Mutating a nanobody against an archaeal JAB domain protein

The target is a JAB domain-containing protein from Archaea: MYIRKEALELILGASREIYPNEFGGMLRGTDDVIEEVLLIPGSIFGDRFASTRFDMVPIDHSIIGSVHSHPSNSFEPSGADLRYFKRLGKIHLIVRKPYGSIVDIAAYDRGGKRISLEPKNR

The starting binder is a nanobody (VHH): EVQLVESGGGLVQPGGSLRLSCVGSGRGYNNYYIGWYRQAPGQEPEFLARISPVGKANYADSVKGRFTISRDLAKSTVYLQMDYLKPEDTAVYYCNARRYGSSSGAWGQGTQVTVSS

Computed backbone of the complex, before any changes:
């Protein structure tokens, strides 16, 4: 799975800026490229991100998955994360402290299995 | 490319209020920081306020408590509510859009605000 630089920088920057709260959004792209992040209005800024994030975003054909940050140094999915991974799309990202580079991002499939994530050069 | 258009400037008496709008367009606009700056004749540009894609606002000390920045992602618009205006607030007001990790970005053409009796 590839991610465009602009989407990567947004994920890292937004996660750092909103800490200690959780950042969250939807992923737009193709089967093999994450092209942009769509932010979830109104629910992103709470410590209970997982409970409302998917109900607020209109679904369209280009939505391929989700992203959220952990306020910890772990990107392991919680039980709640695994339930959300089944609801929308085929790719899900979790980003951990220190939100410094792509090494702080883990990608998962719908079933919660780790998959590769690489930057896409333009 | 992101493109920006400011509006809402005009003439107002001291103590009055104005609401400026910055309407954006272009791919990925909702993922940009949007900021407001002003420049009076013979002065350097001054940062006023900025709002992130996640809605976090930051203010210059000079306007904190009087100016409020807000964002409507559905309308691709950022607002600057300016209250308790003073003659020293007279300037051309610009909005600016930039991505995370970038120090430069797109600018609007500006809107004139004049505070005078």
């Amino acid at each position: 799975m590839y991610i465009r630089k602009e989407a990567l920088e947004l994920i890292l920057g937004a996660s750092r800026e909103i800490y200690p709260n959780e950042f969250g959004g939807m992923l737009r792209g193709t089967d093999d490229v994450i092209e942009e992040v769509l932010l979830i209005p109104g629910s992103i800024f709470g410590d209970r991100f997982a409970s409302t994030r998917f109900d607020m975003v209109p679904i369209d054909h280009s939505i391929i998955g989700s992203v959220h940050s952990h306020p910890s140094n772990s990107f392991e999915p919680s039980g709640a994360d695994l339930r959300y991974f089944k609801r929308l799309g085929k790719i899900h990202l979790i980003v951990r402290k220190p939100y410094g580079s792509i090494v702080d991002i883990a990608a998962y499939d719908r079933g919660g299995k780790r998959i590769s994530l690489e930057p896409k050069n333009r | 490319e992101v493109q920006l258009v400011e509006s809402g400037g005009g003439l107002v008496q001291p103590g009055g209020s104005l609401r400026l709008s910055c309407v954006g367009s272009g791919r990925g606009y909702n993922n940009y920081y949007i900021g407001w700056y002003r420049q009076a004749p013979g002065q350097e540009p001054e940062f006023l306020a900025r709002i992130s894609p996640v809605g976090k606002a930051n203010y210059a000390d000079s306007v904190k408590g009087r100016f409020t920045i807000s964002r409507d992602l559905a309308k691709s618009t950022v607002y600057l509510q300016m209250d308790y205006l003073k003659p020293e607030d007279t300037a051309v007001y610009y909005c600016n859009a930039r991505r995370y990790g970038s120090s430069s970005g797109a600018w609007g053409q500006g809107t004139q605000v004049t505070v005078s009796s």

Residues are numbered sequentially along each chain, without an antibody numbering scheme. All structures and effects on binding described here come from computer prediction, and none from laboratory measurement.

The nanobody sits against a helical stretch of the target and a nearby strand. From CDR3, R99 rests on the target's E6, while Y100 lies across E9, L10, G13 and A14 and hydrogen bonds to E17. That glutamate also takes hydrogen bonds from Y33 in CDR1 and S52 in CDR2. The binder's K56 leans on E17, and V54 on both E17 and A14. In CDR1, N31 contacts the target's L10 and hydrogen bonds to the backbone of V37, and R27 forms a salt bridge with E36.

Each mutant is made from the best design so far and compared with it. Mutations always refer to the binder.

1. R99Y replaces the CDR3 arginine that rests on the target's E6. With this mutation, the complex is predicted to form less readily. The mutant has no reliable pose to inspect, but a positive side chain plausibly suits the acidic patch of E6 and E9 better than a neutral ring. R99 stays.

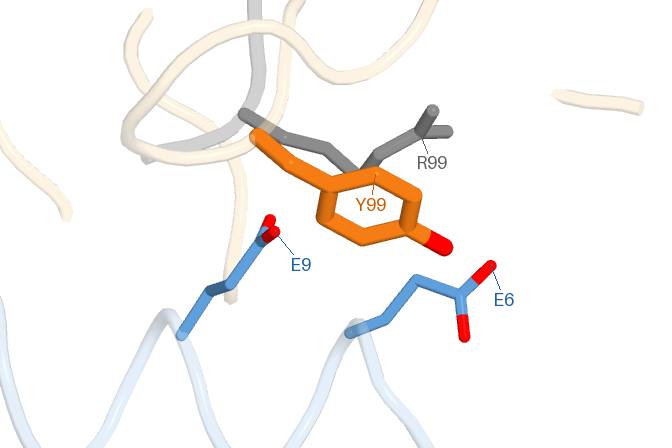
R99Y near the target's E6 and E9, with the old side chain in gray, the new one in orange and target residues in blue. Throughout, dashed lines are the polar contacts of just the one model drawn; the discussion ignores those that don't recur across predictions.

2. N31P changes the CDR1 asparagine that contacts the target's L10 and hydrogen bonds to the V37 backbone. Swap in proline and the binder is expected to bind much like the starting design. P31 keeps the L10 contact without the hydrogen bond, and Y33 stops packing against E17. A compact side chain against L10 may be enough here. With no gain, N31 remains.

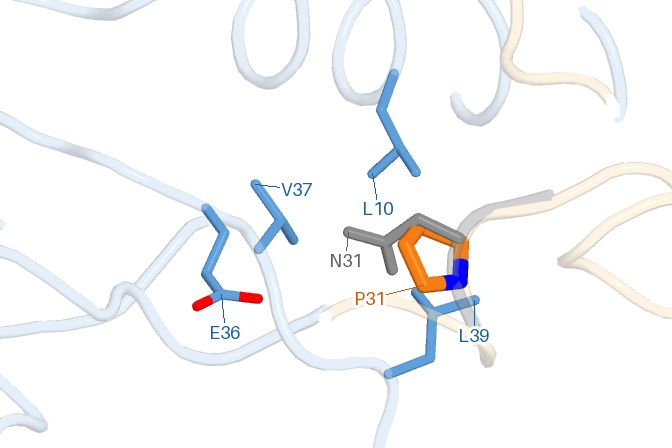
N31P with the target's L10, E36, V37 and L39.

3. G55Y adds a ring to CDR2 where glycine only grazes the target's F45. The modelled complex holds about as tightly as before. Y55 settles against F45, while the binder's V54 reaches I18 and its framework residue L73 reaches L39. Extra hydrophobic contact does not always bring a predicted gain, and the mutation is set aside.

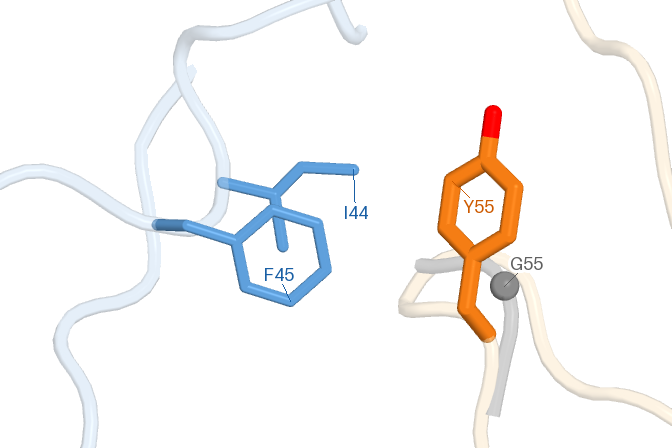
G55Y beside the target's I44 and F45.

4. Y33P removes the CDR1 tyrosine that lies against the target's E17 and hydrogen bonds to it. Under this mutant, the predicted interaction is essentially unaffected. P33 makes no lasting contact, but the binder's R50 forms a salt bridge with E17, and V54 gains I18. The tyrosine seems dispensable, perhaps because other residues can partner E17. The starting design stands.

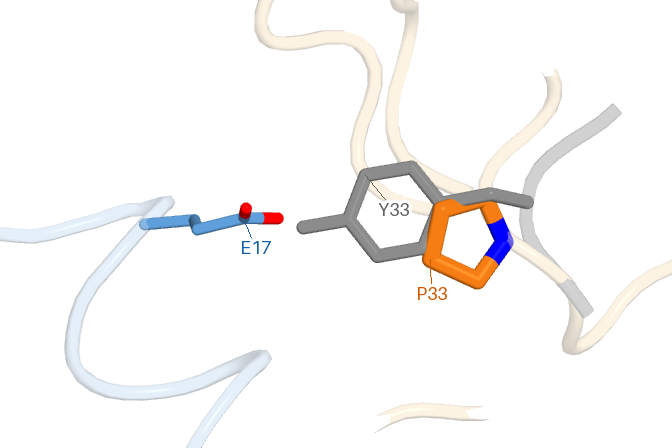
Y33P and the target's E17.

5. Y33F keeps the ring at the same position and deletes only the hydroxyl that bonds to the target's E17. The target is predicted to find this mutant a tighter partner. F33 just brushes E17, so the contacts do not explain the gain. As with proline, losing this hydrogen bond is tolerated, possibly because S52 and Y100 also bond to the glutamate. Y33F is carried forward as the best design so far.

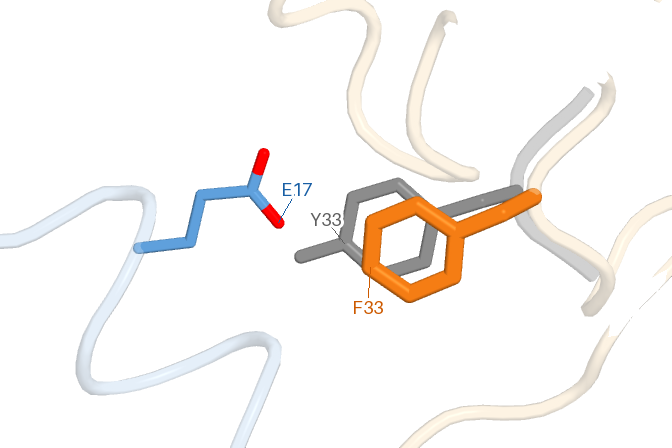
Y33F and the target's E17.

6. N31D, S52T and V54L arrive together. Beforehand, N31 contacts the target's L10 and V37 backbone, S52 hydrogen bonds to E17, and V54 lies against E17 and F45. With all three mutations, the complex is predicted to form far less readily, and no dependable pose emerges. Aspartate adds negative charge near an acidic surface, and threonine and leucine add bulk near E17, but the loss cannot be assigned to any one of them. None is kept.

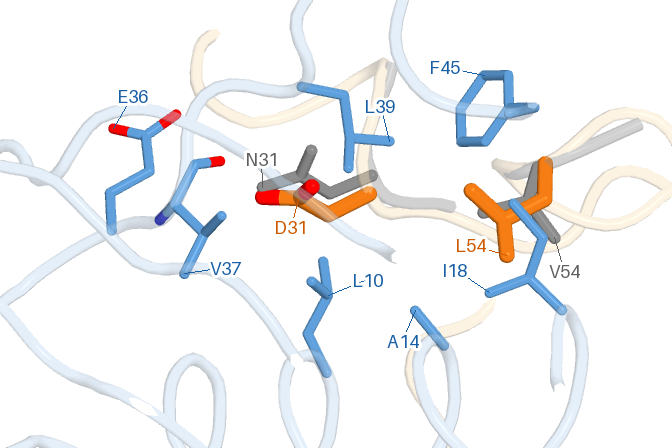
V54L and N31D overlaid on the earlier design's pose, with the target's L10, A14, I18, E36, V37, L39 and F45.

7. S52M changes only the CDR2 serine that hydrogen bonds to the target's E17. Swap in methionine and the binder ends up much weaker in the prediction. Its placement is too uncertain to read contacts from. Methionine is longer and has no hydroxyl to offer the carboxylate, so crowding or the missing bond could be responsible. Serine stays.

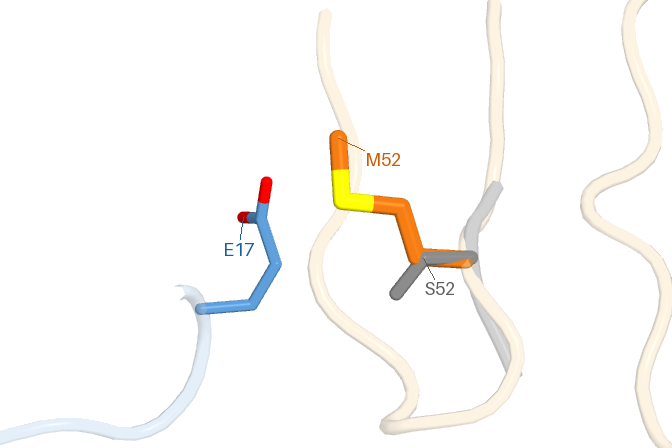
S52M and the target's E17.

8. S52Q replaces that serine, and its bond to the target's E17, with a longer polar side chain. This complex is computed to hold far less tightly than that of the best design so far, and it has no settled pose. Glutamine can donate hydrogen bonds, so polarity alone appears insufficient and size probably matters. It is discarded.

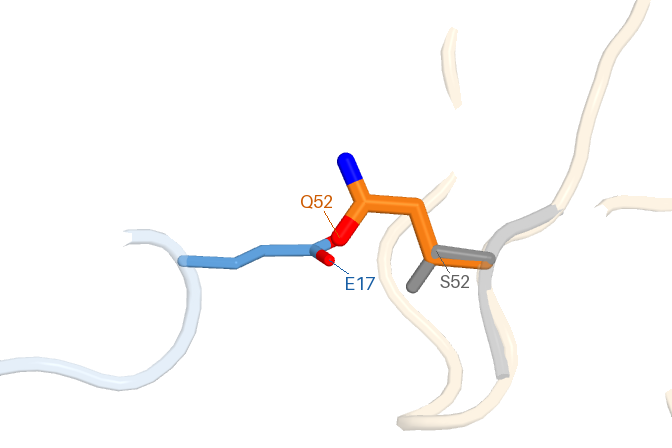
S52Q overlaid on the earlier design's pose, next to the target's E17.

9. N31F puts an aromatic ring in place of the asparagine that meets the target's L10 and V37 backbone. Under this mutant, the interaction is predicted to be strongly disfavored. No trustworthy pose results. Since proline also gives up the hydrogen bond and is tolerated, the likelier problem is a ring too large for the space between helix and strand. N31 is retained.

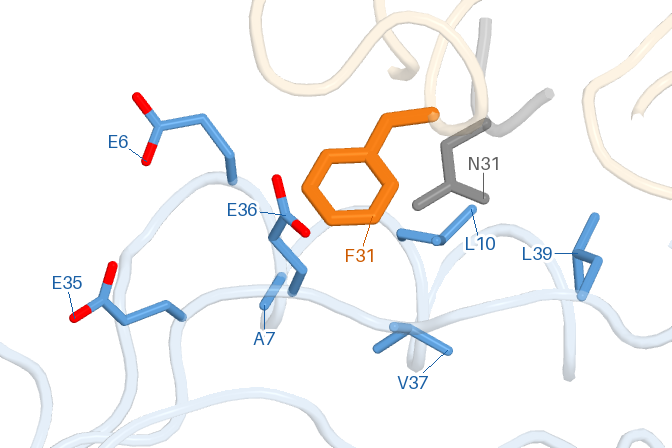
N31F among the target's E6, A7, L10, E35, E36, V37 and L39.

10. S52N offers a short amide in place of the hydroxyl that bonds to the target's E17. The target is expected to find this a much looser partner, and the binder cannot be placed with confidence. Even a modest increase in size seems to upset the fit, or to put the donor group in the wrong place. S52 stays.

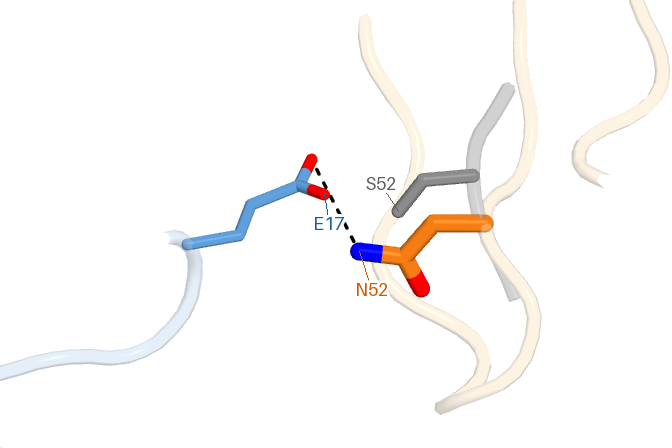
S52N and the target's E17.

11. R27L removes a CDR1 arginine that forms a salt bridge with the target's E36 but also sits close to the target's positively charged R28. With leucine here, the complex should form about as readily, according to the prediction. L27 has no persistent contact, and V54 loses F45. Attraction and repulsion may roughly cancel for the arginine, so a salt bridge is best judged along with its neighbors. The mutation is not adopted.

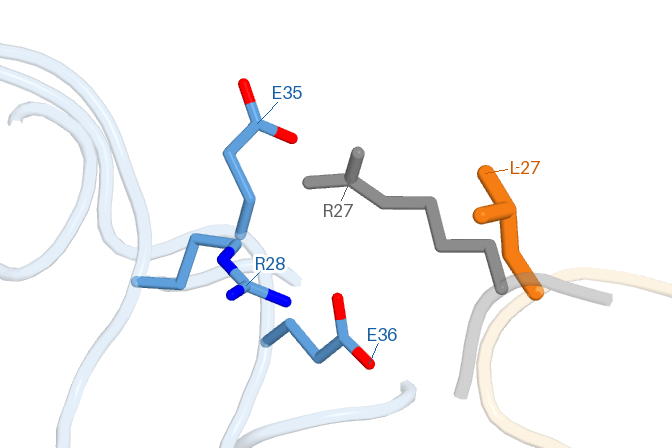
R27L near the target's R28, E35 and E36.

12. G28N gives a side chain to a CDR1 glycine that scarcely reaches the target's E36. Swap in asparagine and the result is a stronger predicted binder. N28 lies against E36 and hydrogen bonds to it, although V54 loses F45. A neutral amide probably suits this spot because it engages the glutamate without adding positive charge near the target's R28. The best design so far now carries Y33F and G28N.

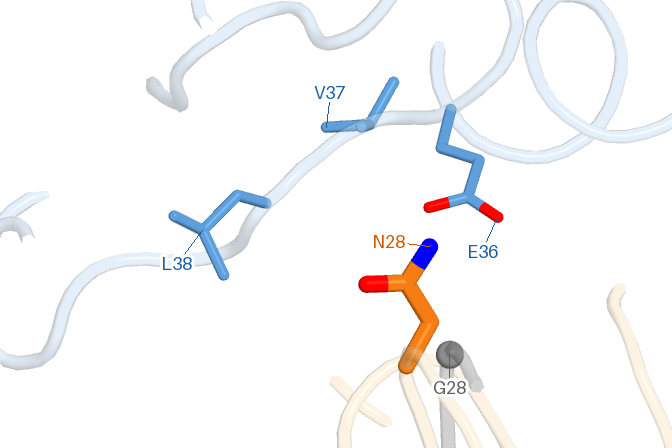
G28N with the target's E36, V37 and L38.

13. S103T adds a methyl group to a CDR3 serine that has no regular contact with the target. The modelled complex is about as tight as that of the best design so far. T103 also stays clear of the target, which fits a conservative change away from the interface. This mutant is not taken forward.

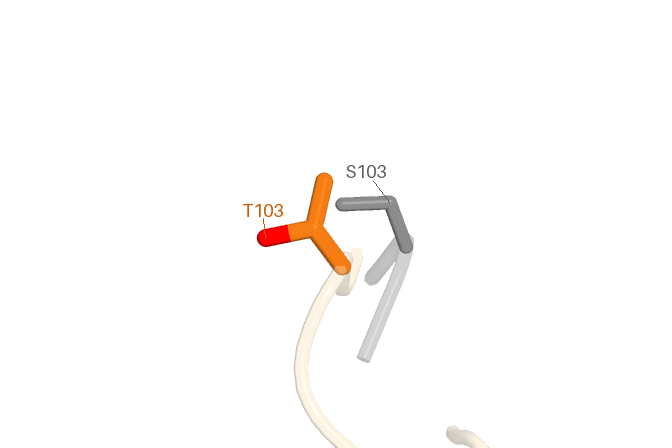
S103T, with no target residue close enough to be drawn.

14. Y100K replaces the CDR3 tyrosine that covers the target's L10, G13 and A14 and hydrogen bonds to E17. Under this mutant, the computed interaction is heavily disfavored, with no credible pose. Lysine might complement the nearby glutamates, but it probably cannot replace a flat ring lying over the helix where glycine and alanine leave room. Y100 is kept.

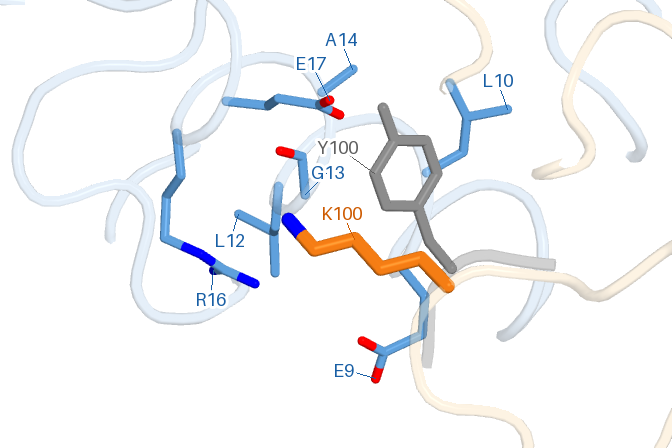
Y100K overlaid on the earlier design's pose, with the target's E9, L10, L12, G13, A14, R16 and E17.

15. Y29F in CDR1 is combined with S103T and G105E in CDR3. None of the original residues is in steady contact with the target. With these mutations, the target is predicted to find the binder a tighter partner. The new side chains make no steady contact either, though V54 gains the target's F23. An indirect effect on loop shape is possible. S103T alone makes little difference, but the contributions within this combination cannot be separated. All three join the best design so far.

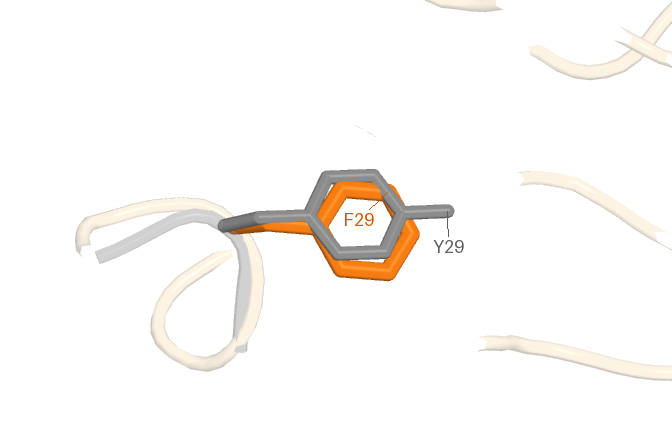
Y29F, with no target residue close enough to be drawn.

16. S52E substitutes glutamate for the serine that hydrogen bonds to the target's E17. With this mutation, the complex is expected to form far less readily, and its geometry is unresolved. Like charges may repel, but neutral methionine, glutamine and asparagine also fare badly, so outgrowing a serine-sized space is the simpler shared explanation. Serine remains.

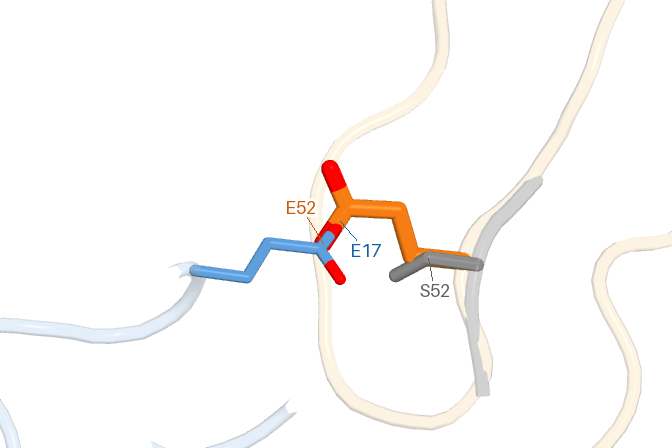
S52E overlaid on the earlier design's pose, beside the target's E17.

17. N31G strips away the side chain at the position that contacts the target's L10 and V37 backbone. Swap in glycine and the binder ends up weaker in the model. G31 hardly reaches L10. The binder's P53 picks up L10 and K56 hydrogen bonds to the E17 backbone, while R27 moves away from R28 and V54 loses I18. Given the results with proline and phenylalanine, this position seems to need a compact side chain that fills the gap, and glycine may also loosen the loop. N31 stays.

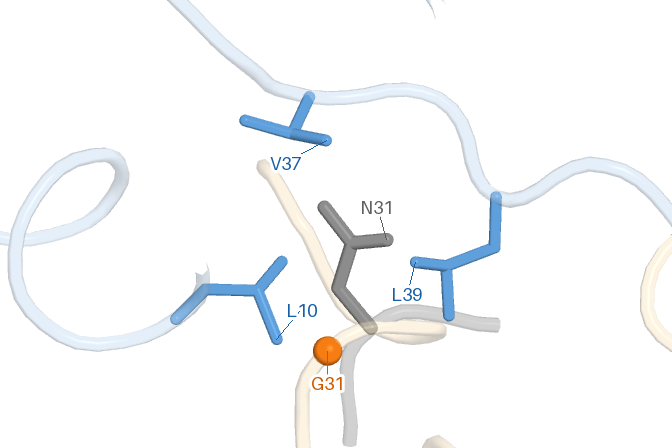
N31G with the target's L10, V37 and L39.

The best design overall is mutant 15, which carries G28N, Y29F, Y33F, S103T and G105E: EVQLVESGGGLVQPGGSLRLSCVGSGRNFNNYFIGWYRQAPGQEPEFLARISPVGKANYADSVKGRFTISRDLAKSTVYLQMDYLKPEDTAVYYCNARRYGSTSEAWGQGTQVTVSS

It is predicted to bind far better than the starting design, although confidence in the modelled interface is only moderate.

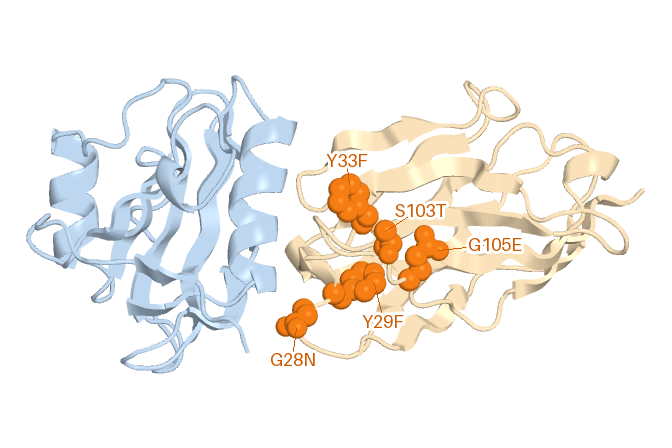
The whole final complex, with the target in pale blue, the binder in pale orange and the side chains that differ from the start as orange spheres.

The predictions favor a binder anchored on the target's helix from E6 to I18. They call for a tyrosine at binder position 100 covering L10, G13 and A14, a small hydroxyl at 52 bonding to E17, and an arginine at 99 beside E6. Position 31 needs a compact side chain against L10, such as asparagine or proline. Phenylalanine is preferred to tyrosine at 33. Asparagine at 28 is also favored, though the bond to E36 seen on its introduction is not among the final design's steady contacts.

Around this core, the binder's V54 meets the target's A14, E17, I18, F23 and I44, L73 rests on L39 and I40, and N30 bonds to the L39 backbone. These contacts are modelled, but no single mutation tests them. Positions 27, 55 and 103 tolerate the replacements tried. The predictions argue against longer side chains at 52, a bulky ring or glycine at 31, tyrosine at 99, and trading the ring at 100 for a positive charge.